User: The target is riboflavin synthase subunit alpha from Glaesserella parasuis.

Target sequence: MDSYYRHNGDLKEITKDVGLTVWIVAKTLEQLNLSPNWASYKERAETGLKGDWAENEFKRLVPSAIDMNMQYQMNNPRFDFVVNNKEIDVKYSSVRKVRGSNQYALRYDPDNLPDFFCLFASDDEVEKSDGPPSGYRILLLPREILPKNKTQVNINSDPDNKRASSTMYWDFAVEPAALSALLENI

Starting nanobody, numbered sequentially like the target: QVQLQESGGGLVQAGSSLRLACAATGSISSKSPMGWYRQAPGKQRGMVAIITSNGVTNYADSVKGRFTISRDNAKNTVYLQMNSLKPEDTATYYCHAGVRSSGSRYAAASSYWGQGTQVTVSS

Predicted complex (target, then binder):
């Protein structure tokens, strides 16, 4: 309560003041009928919030997924879910310009790969914030197509760009409604 | 509506070769990614080899150097040449094809599977 008023409802300052996670603070404020202010926290934790959205959307699309995050710290480089005994790591990428082209990025540890990455490729640029993406596509990437001598691949945002070798990753694009059935069959 | 028909499976001795074929009929193009997956009893289905829309081939580590995927675009057929077969290669082998909607903002892959062909490698 006191922290809420000292910081004018600013969640970032309240979480620093009380030492609780932002989710716990936001739920507590709702229970006290107080309005949380997400603005400063979104500025600092935007990438984390987008990753959280992608994991929640994956759980919504794939109800059979076993959530491994309760066994690992958030941002652990292992994997997020198990589906049909397959390790799935969920990733989110906004579109960004890299060396003059619009691309997505997938970062990974080549020595600790899951069976699949499920990449939510947002239509939004990295500078756009607030809420779920305006649109997205899903790439379900098997570990075998990722180079083991790198820690990142860039993926051209145009699936029809024949000059970019990274266009091949769009072969693994999956309709959101078909994701659960595909995972249960591979 | 794509139909996939596998052929070429059988029972062979370790060290032998087999060639699997997957003939595709229906609304499929030479740009459709295709591949082979396998599933042994009690195991999950796993990727063996794929050929992407731009012709790049990828293999599971366990088969690299022994198996070769190729495509005959005139026949809409993908092949898996399997050399130096081992007992651990024993599985049902499934053909897979992806079809991406042309012109769609949403790049959806429709997945099509064959019924499978059995490969058994005895020691």

Advisor: All structures and outcomes here are computed, so each verdict rests on a prediction rather than an assay.

User: The first round is R105N/Y106W, in CDR3. The binder's Arg105 forms a salt bridge with target Asp123, and Tyr106 lies against target Tyr136 and Arg137. Does binding survive intact?

Advisor: No, it is predicted to weaken, and the variant cannot be placed reliably. The lost charge pair or the bulkier ring could be responsible. The starting design remains the reference.

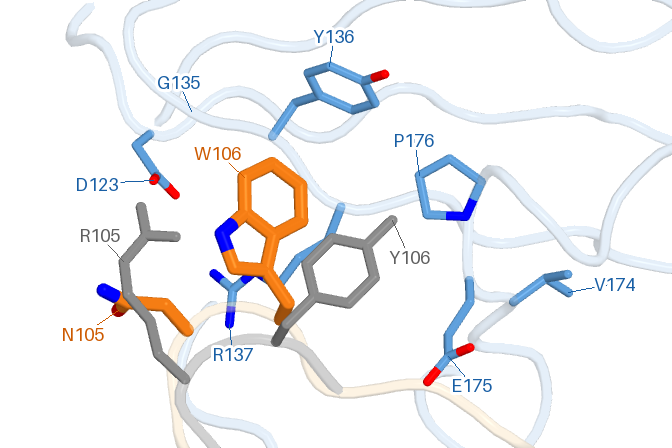
R105N/Y106W near target Asp123, Tyr136 and Arg137, with old side chains gray, new ones orange and target residues blue. Dashes in these pictures mark polar contacts in a single prediction; the text goes by what most predictions agree on, which may be fewer bonds.

User: Next is V56N/A109S. In CDR2, Val56 touches target Met168, while CDR3's Ala109 bonds backbone to backbone with target Ala173. Is the effect enhancing, neutral or detrimental?

Advisor: Enhancing, by prediction, and this becomes the reference. Asn56 has no lasting contact and Ser109 only grazes target Glu175. The binder's Tyr106 gains target Ala173, while its Arg100 loses target Pro159. CDR3 may be settling differently, but neither substitution can be credited alone.

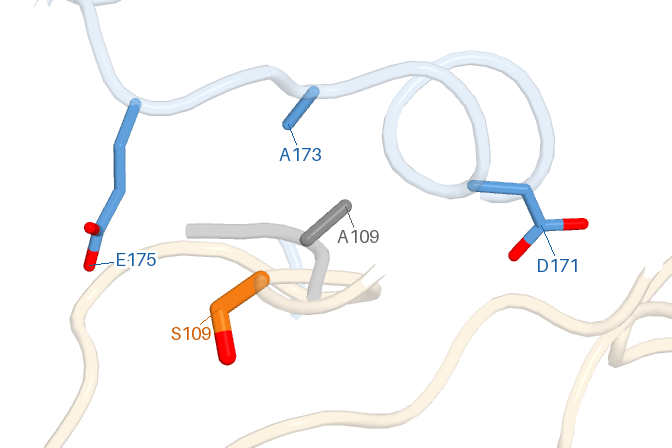
A109S beside target Asp171, Ala173 and Glu175.

User: How does N58A/A108I stack up against that reference? CDR2's Asn58 touches target Ile145, and CDR3's Ala108 touches target Asp171.

Advisor: Far ahead in predicted binding, so both substitutions are carried forward. The pose shifts: Ala58 meets target Glu144 and Ile145, and the backbone of Ile108 hydrogen-bonds to that of target Ala173 and Glu175. Branched isoleucine favors an extended backbone, which may suit this pairing, while the small alanine may let CDR2 sit closer.

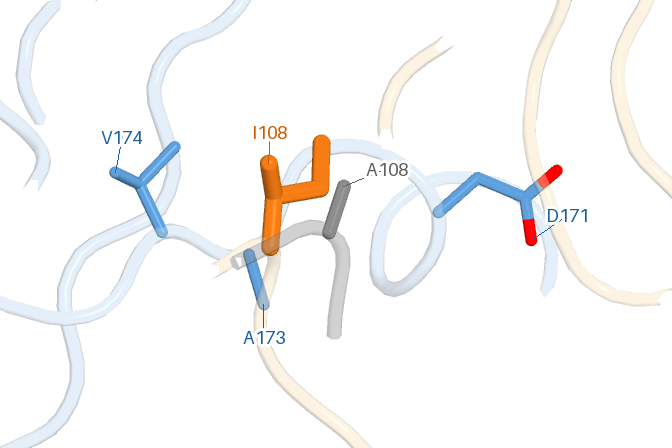
A108I near target Asp171, Ala173 and Val174, with the old binder laid onto the new pose.

User: What's the binding outcome of S110Y? Ser110, in CDR3, has no stable contact with the target.

Advisor: A predicted improvement, giving a new reference. Tyr110 makes no stable contact either. Elsewhere, the binder's Tyr37 reaches target Ile186 and its Arg105 pairs with target Asp123. The effect may be indirect, since the tyrosine's own contacts don't explain it.

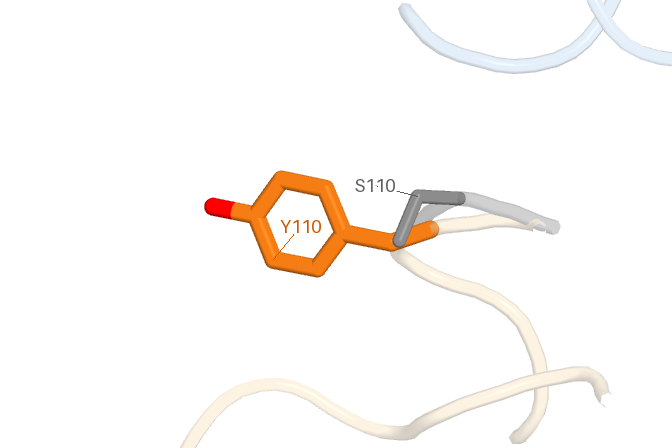
S110Y, with no target residue close enough to be drawn.

User: In CDR2, Asn54 just brushes target Met168 and Asp171. Does binding hold up under N54R?

Advisor: Yes, it is predicted to stay about the same, and the reference stands. Arg54 hydrogen-bonds to the backbone of target Lys162 and Ala164 and rests against Met168. Those bonds may only repay the cost of immobilizing a long side chain and stripping away its water.

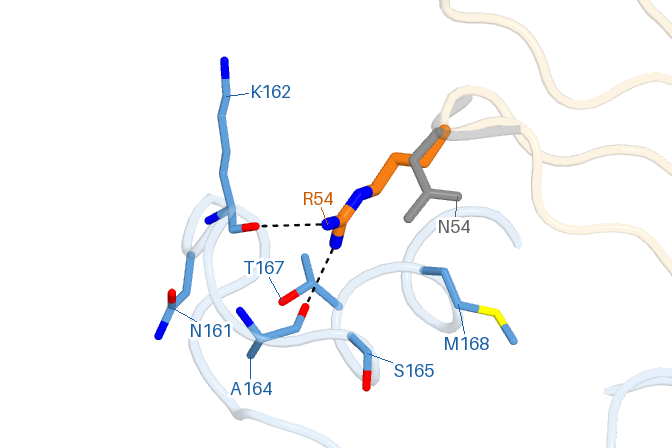
N54R near target Lys162, Ala164 and Met168.

User: How would you classify T52Y/H96I? CDR2's Thr52 sits against target Asp171 and Phe172, and CDR3's His96 grazes target Leu182.

Advisor: Strongly detrimental in the prediction, so it is dropped. Tyr52 keeps those neighbors and adds target Ile145 and Met168, while Ile96 has no lasting contact. The pose moves, and the binder's Ala58 loses target Glu144. The large ring may prop the surfaces apart, though the change at 96 could also contribute.

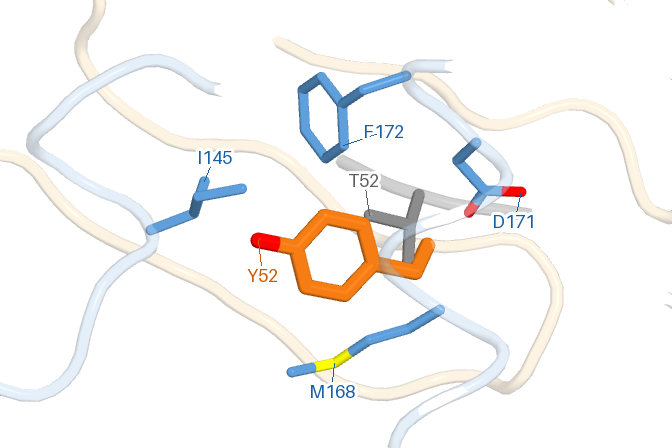
T52Y among target Ile145, Met168, Asp171 and Phe172.

User: Where does I108F stand against the reference? Ile108 pairs with the backbone of target Ala173 and Glu175, and nestles against Val174 and Leu182.

Advisor: Behind it in predicted binding. Phe108 touches target Val174 and Glu175 but loses Leu182 and the backbone bonds. The binder's neighboring Ala107 also loses its bond to target Ala173. The ring is probably too bulky to let the backbones align, so isoleucine stays.

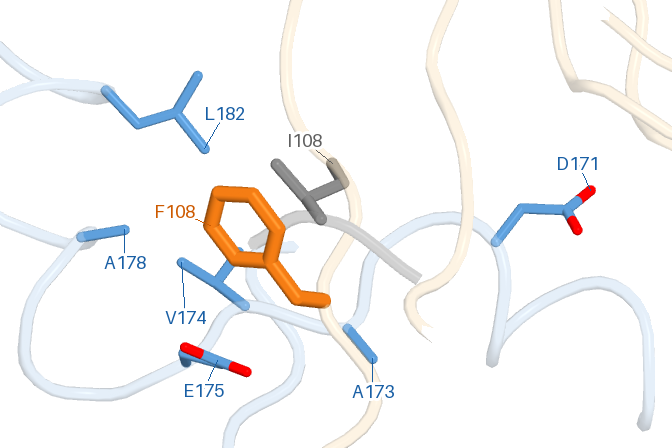
I108F near target Ala173, Val174, Glu175 and Leu182.

User: What comes of P33V/A107V? CDR1's Pro33 and CDR3's Ala107 both touch target Asp171, and Ala107 also bonds to the backbone of target Ala173.

Advisor: A large predicted reduction, and neither is kept. Val33 contacts target Phe172, while Val107 only skims target Trp170 and Ala173, without the backbone bond. The binder's Ile108 also loses target Leu182. Disturbed CDR3 pairing is a plausible cause, though this round cannot separate the substitutions.

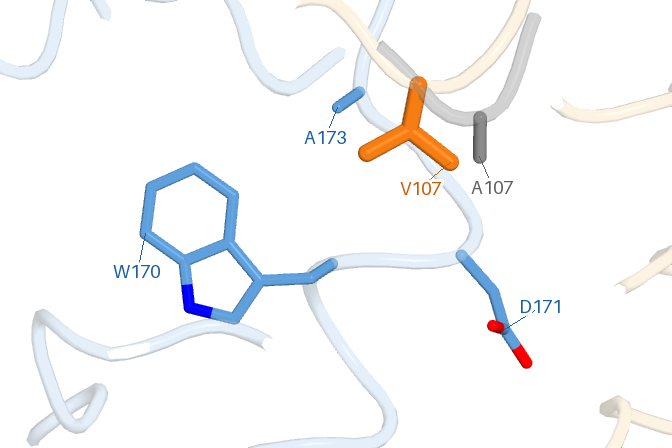
A107V near target Trp170, Asp171 and Ala173.

User: Does binding survive I28V/P33V? Both are in CDR1, where Ile28 has no regular target contact and Pro33 meets target Asp171.

Advisor: Yes, intact by prediction, with the reference unchanged. Val28 also stays off the target, and Val33 touches target Asp171 and Phe172. Valine seems an adequate replacement for proline, which casts suspicion on A107V in the previous round.

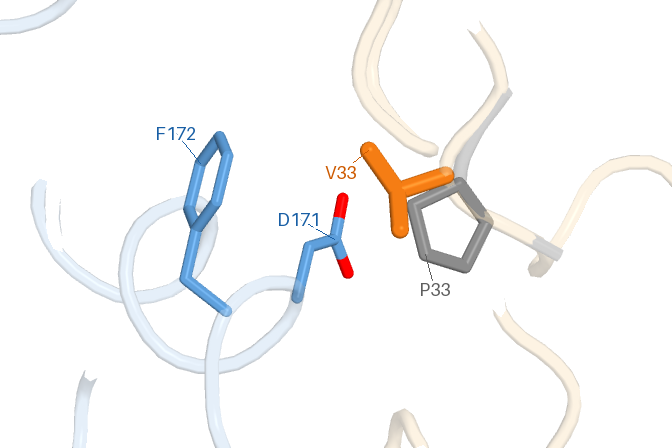
P33V beside target Asp171 and Phe172.

User: Is P33V/N54R enhancing, neutral or detrimental? The binder's Pro33 rests against target Asp171, and its Asn54 lightly touches that residue and Met168.

Advisor: Neutral, as modelled, so it is not adopted. Val33 grazes target Asp171 and Phe172, while Arg54 contacts target Met168 and bonds to the backbone of Ala164. Again, the arginine's extra reach appears to buy nothing.

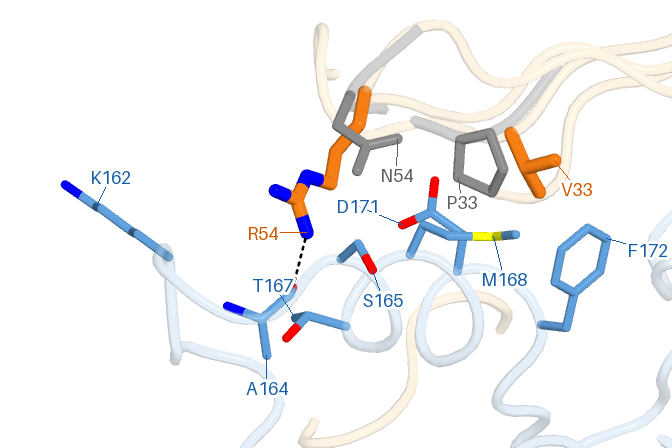
P33V/N54R near target Ala164, Met168, Asp171 and Phe172.

User: How does N56V/I108A compare? It restores two starting residues where Asn56 now touches target Met168, and Ile108 holds target Ala173, Val174, Glu175 and Leu182.

Advisor: It falls behind in predicted binding, and the reference stays. Val56 brushes target Ile145 and Met168. Ala108 touches only target Asp171, giving up the backbone pairing and hydrophobic contacts. Alanine may be too small where phenylalanine seemed too large, although position 56 could share the blame.

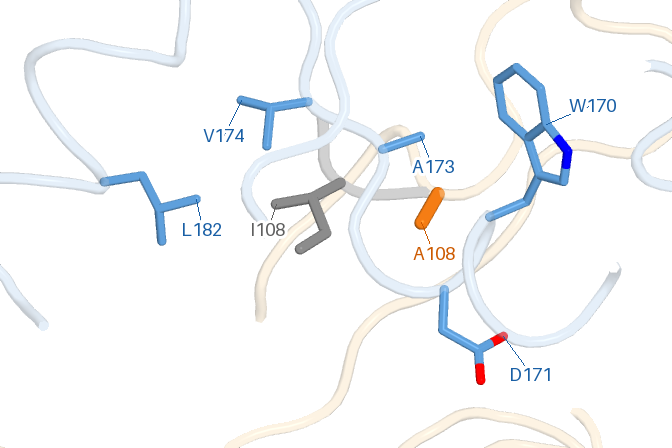
I108A near target Asp171, Ala173, Val174 and Leu182.

User: What's the outcome of A107V alone? The binder's Ala107 lies against target Asp171 and pairs with the backbone of Ala173.

Advisor: A predicted reduction, so alanine is retained. Val107 contacts target Val174 and Glu175 instead and lacks the backbone bond, while the binder's Ile108 loses target Val174. Both variants with valine here lose that bond, suggesting too little room for a branched side chain.

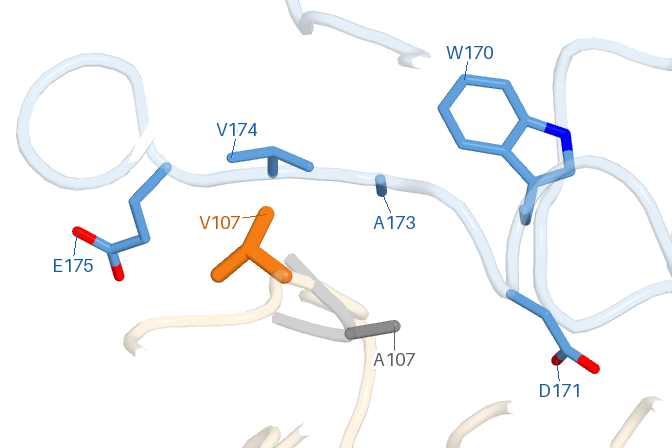
A107V near target Asp171, Ala173, Val174 and Glu175.

User: In CDR1, Lys31 grazes target Asp171 and Pro33 sits against it. Does binding withstand K31F/P33A?

Advisor: Yes, it is predicted to be about the same, and the reference holds. Phe31 makes no lasting contact. Ala33 touches target Phe172, and its backbone hydrogen-bonds to Asp171. Replacing proline frees a backbone NH for bonding, but the pair brings no net gain.

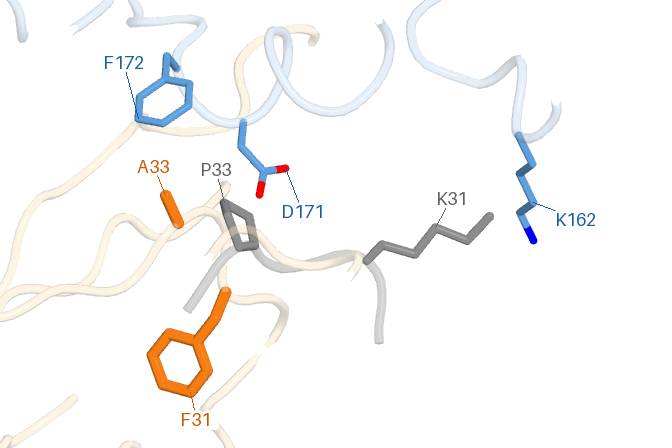
K31F/P33A near target Lys162, Asp171 and Phe172.

User: How would you classify P33V by itself, again replacing the proline that touches target Asp171?

Advisor: Neutral in the prediction, so proline stays. Val33 makes only light contact with target Asp171 and Phe172. This position seems tolerant of small nonpolar residues, and P33V alone does not account for the large drop it showed alongside A107V.

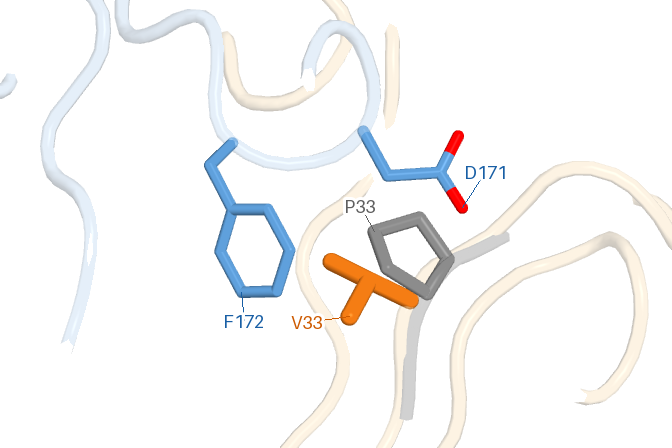
P33V next to target Asp171 and Phe172.

User: How does A58E stack up? The binder's Ala58 lies against target Glu144 and Ile145.

Advisor: Far behind in predicted binding, and it is discarded. No dependable pose emerges, so the reason is an inference: glutamate would put a longer, negative side chain beside the target's acidic Glu144 and hydrophobic Ile145, a poor match for both.

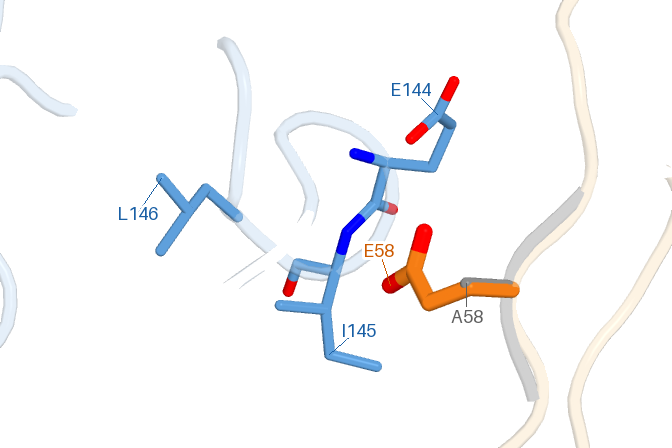
A58E near target Glu144, Ile145 and Leu146, with the variant laid onto the earlier design's pose.

User: What's the binding outcome of H96L/S109T? The binder's His96 skims target Leu182, and its Ser109 hydrogen-bonds to target Glu175.

Advisor: A predicted reduction, leaving the reference in place. The pose shifts, Leu96 has no stable contact, and Thr109 grazes target Leu182 without bonding to Glu175. The binder's Thr52 also loses target Asp171 and Phe172. Threonine's extra methyl may misdirect the hydroxyl, or losing histidine may unsettle the loop.

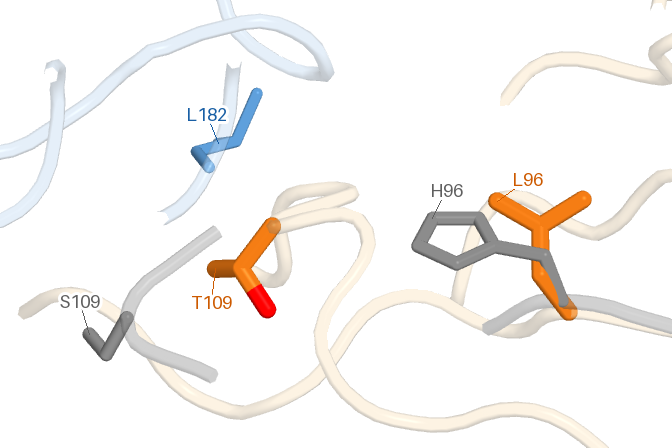
H96L/S109T near target Leu182, with the old binder laid onto the new pose.

User: Which design comes out best overall?

Advisor: The one carrying V56N/N58A/A108I/A109S/S110Y. It has a confidently modelled interface and is predicted to bind far better than the start.

Its sequence is: QVQLQESGGGLVQAGSSLRLACAATGSISSKSPMGWYRQAPGKQRGMVAIITSNGNTAYADSVKGRFTISRDNAKNTVYLQMNSLKPEDTATYYCHAGVRSSGSRYAISYSYWGQGTQVTVSS

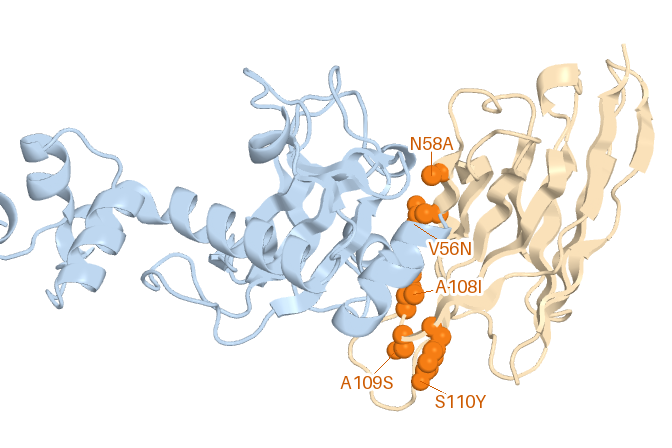
The whole final complex, with the target pale blue, the binder pale orange and side chains that differ from the start as orange spheres.

User: What does this target want from a binder?

Advisor: The predictions favor a CDR3 that pairs with the backbone of target Ala173 and Glu175. That means a small alanine at binder position 107 and isoleucine at 108, which also reaches target Val174 and Leu182. Around them, Ser109 bonds to target Glu175, Tyr106 covers target Arg137 and Ala173 through Pro176, and Arg105 pairs with target Asp123, though none of these three is varied alone. Tyr110 is favored without steady contact.

In CDR2, the predictions favor compact residues: Ala58 against target Glu144 and Ile145, and Thr52 against target Asp171 and Phe172. The binder's Ser53 also hydrogen-bonds to target Asp171, and its framework Tyr37 and Trp113 meet target Ile186. Binder positions 28, 31, 33 and 54 tolerate the substitutions tried, without predicted gain.

The predictions argue against glutamate at binder position 58, valine at 107 and phenylalanine at 108. Less certainly, since they come only in pairs, they disfavor alanine at 108, tyrosine at 52 and aliphatic replacements for His96. Here, added contacts seem to matter less than side chains sized to preserve the backbone pairing.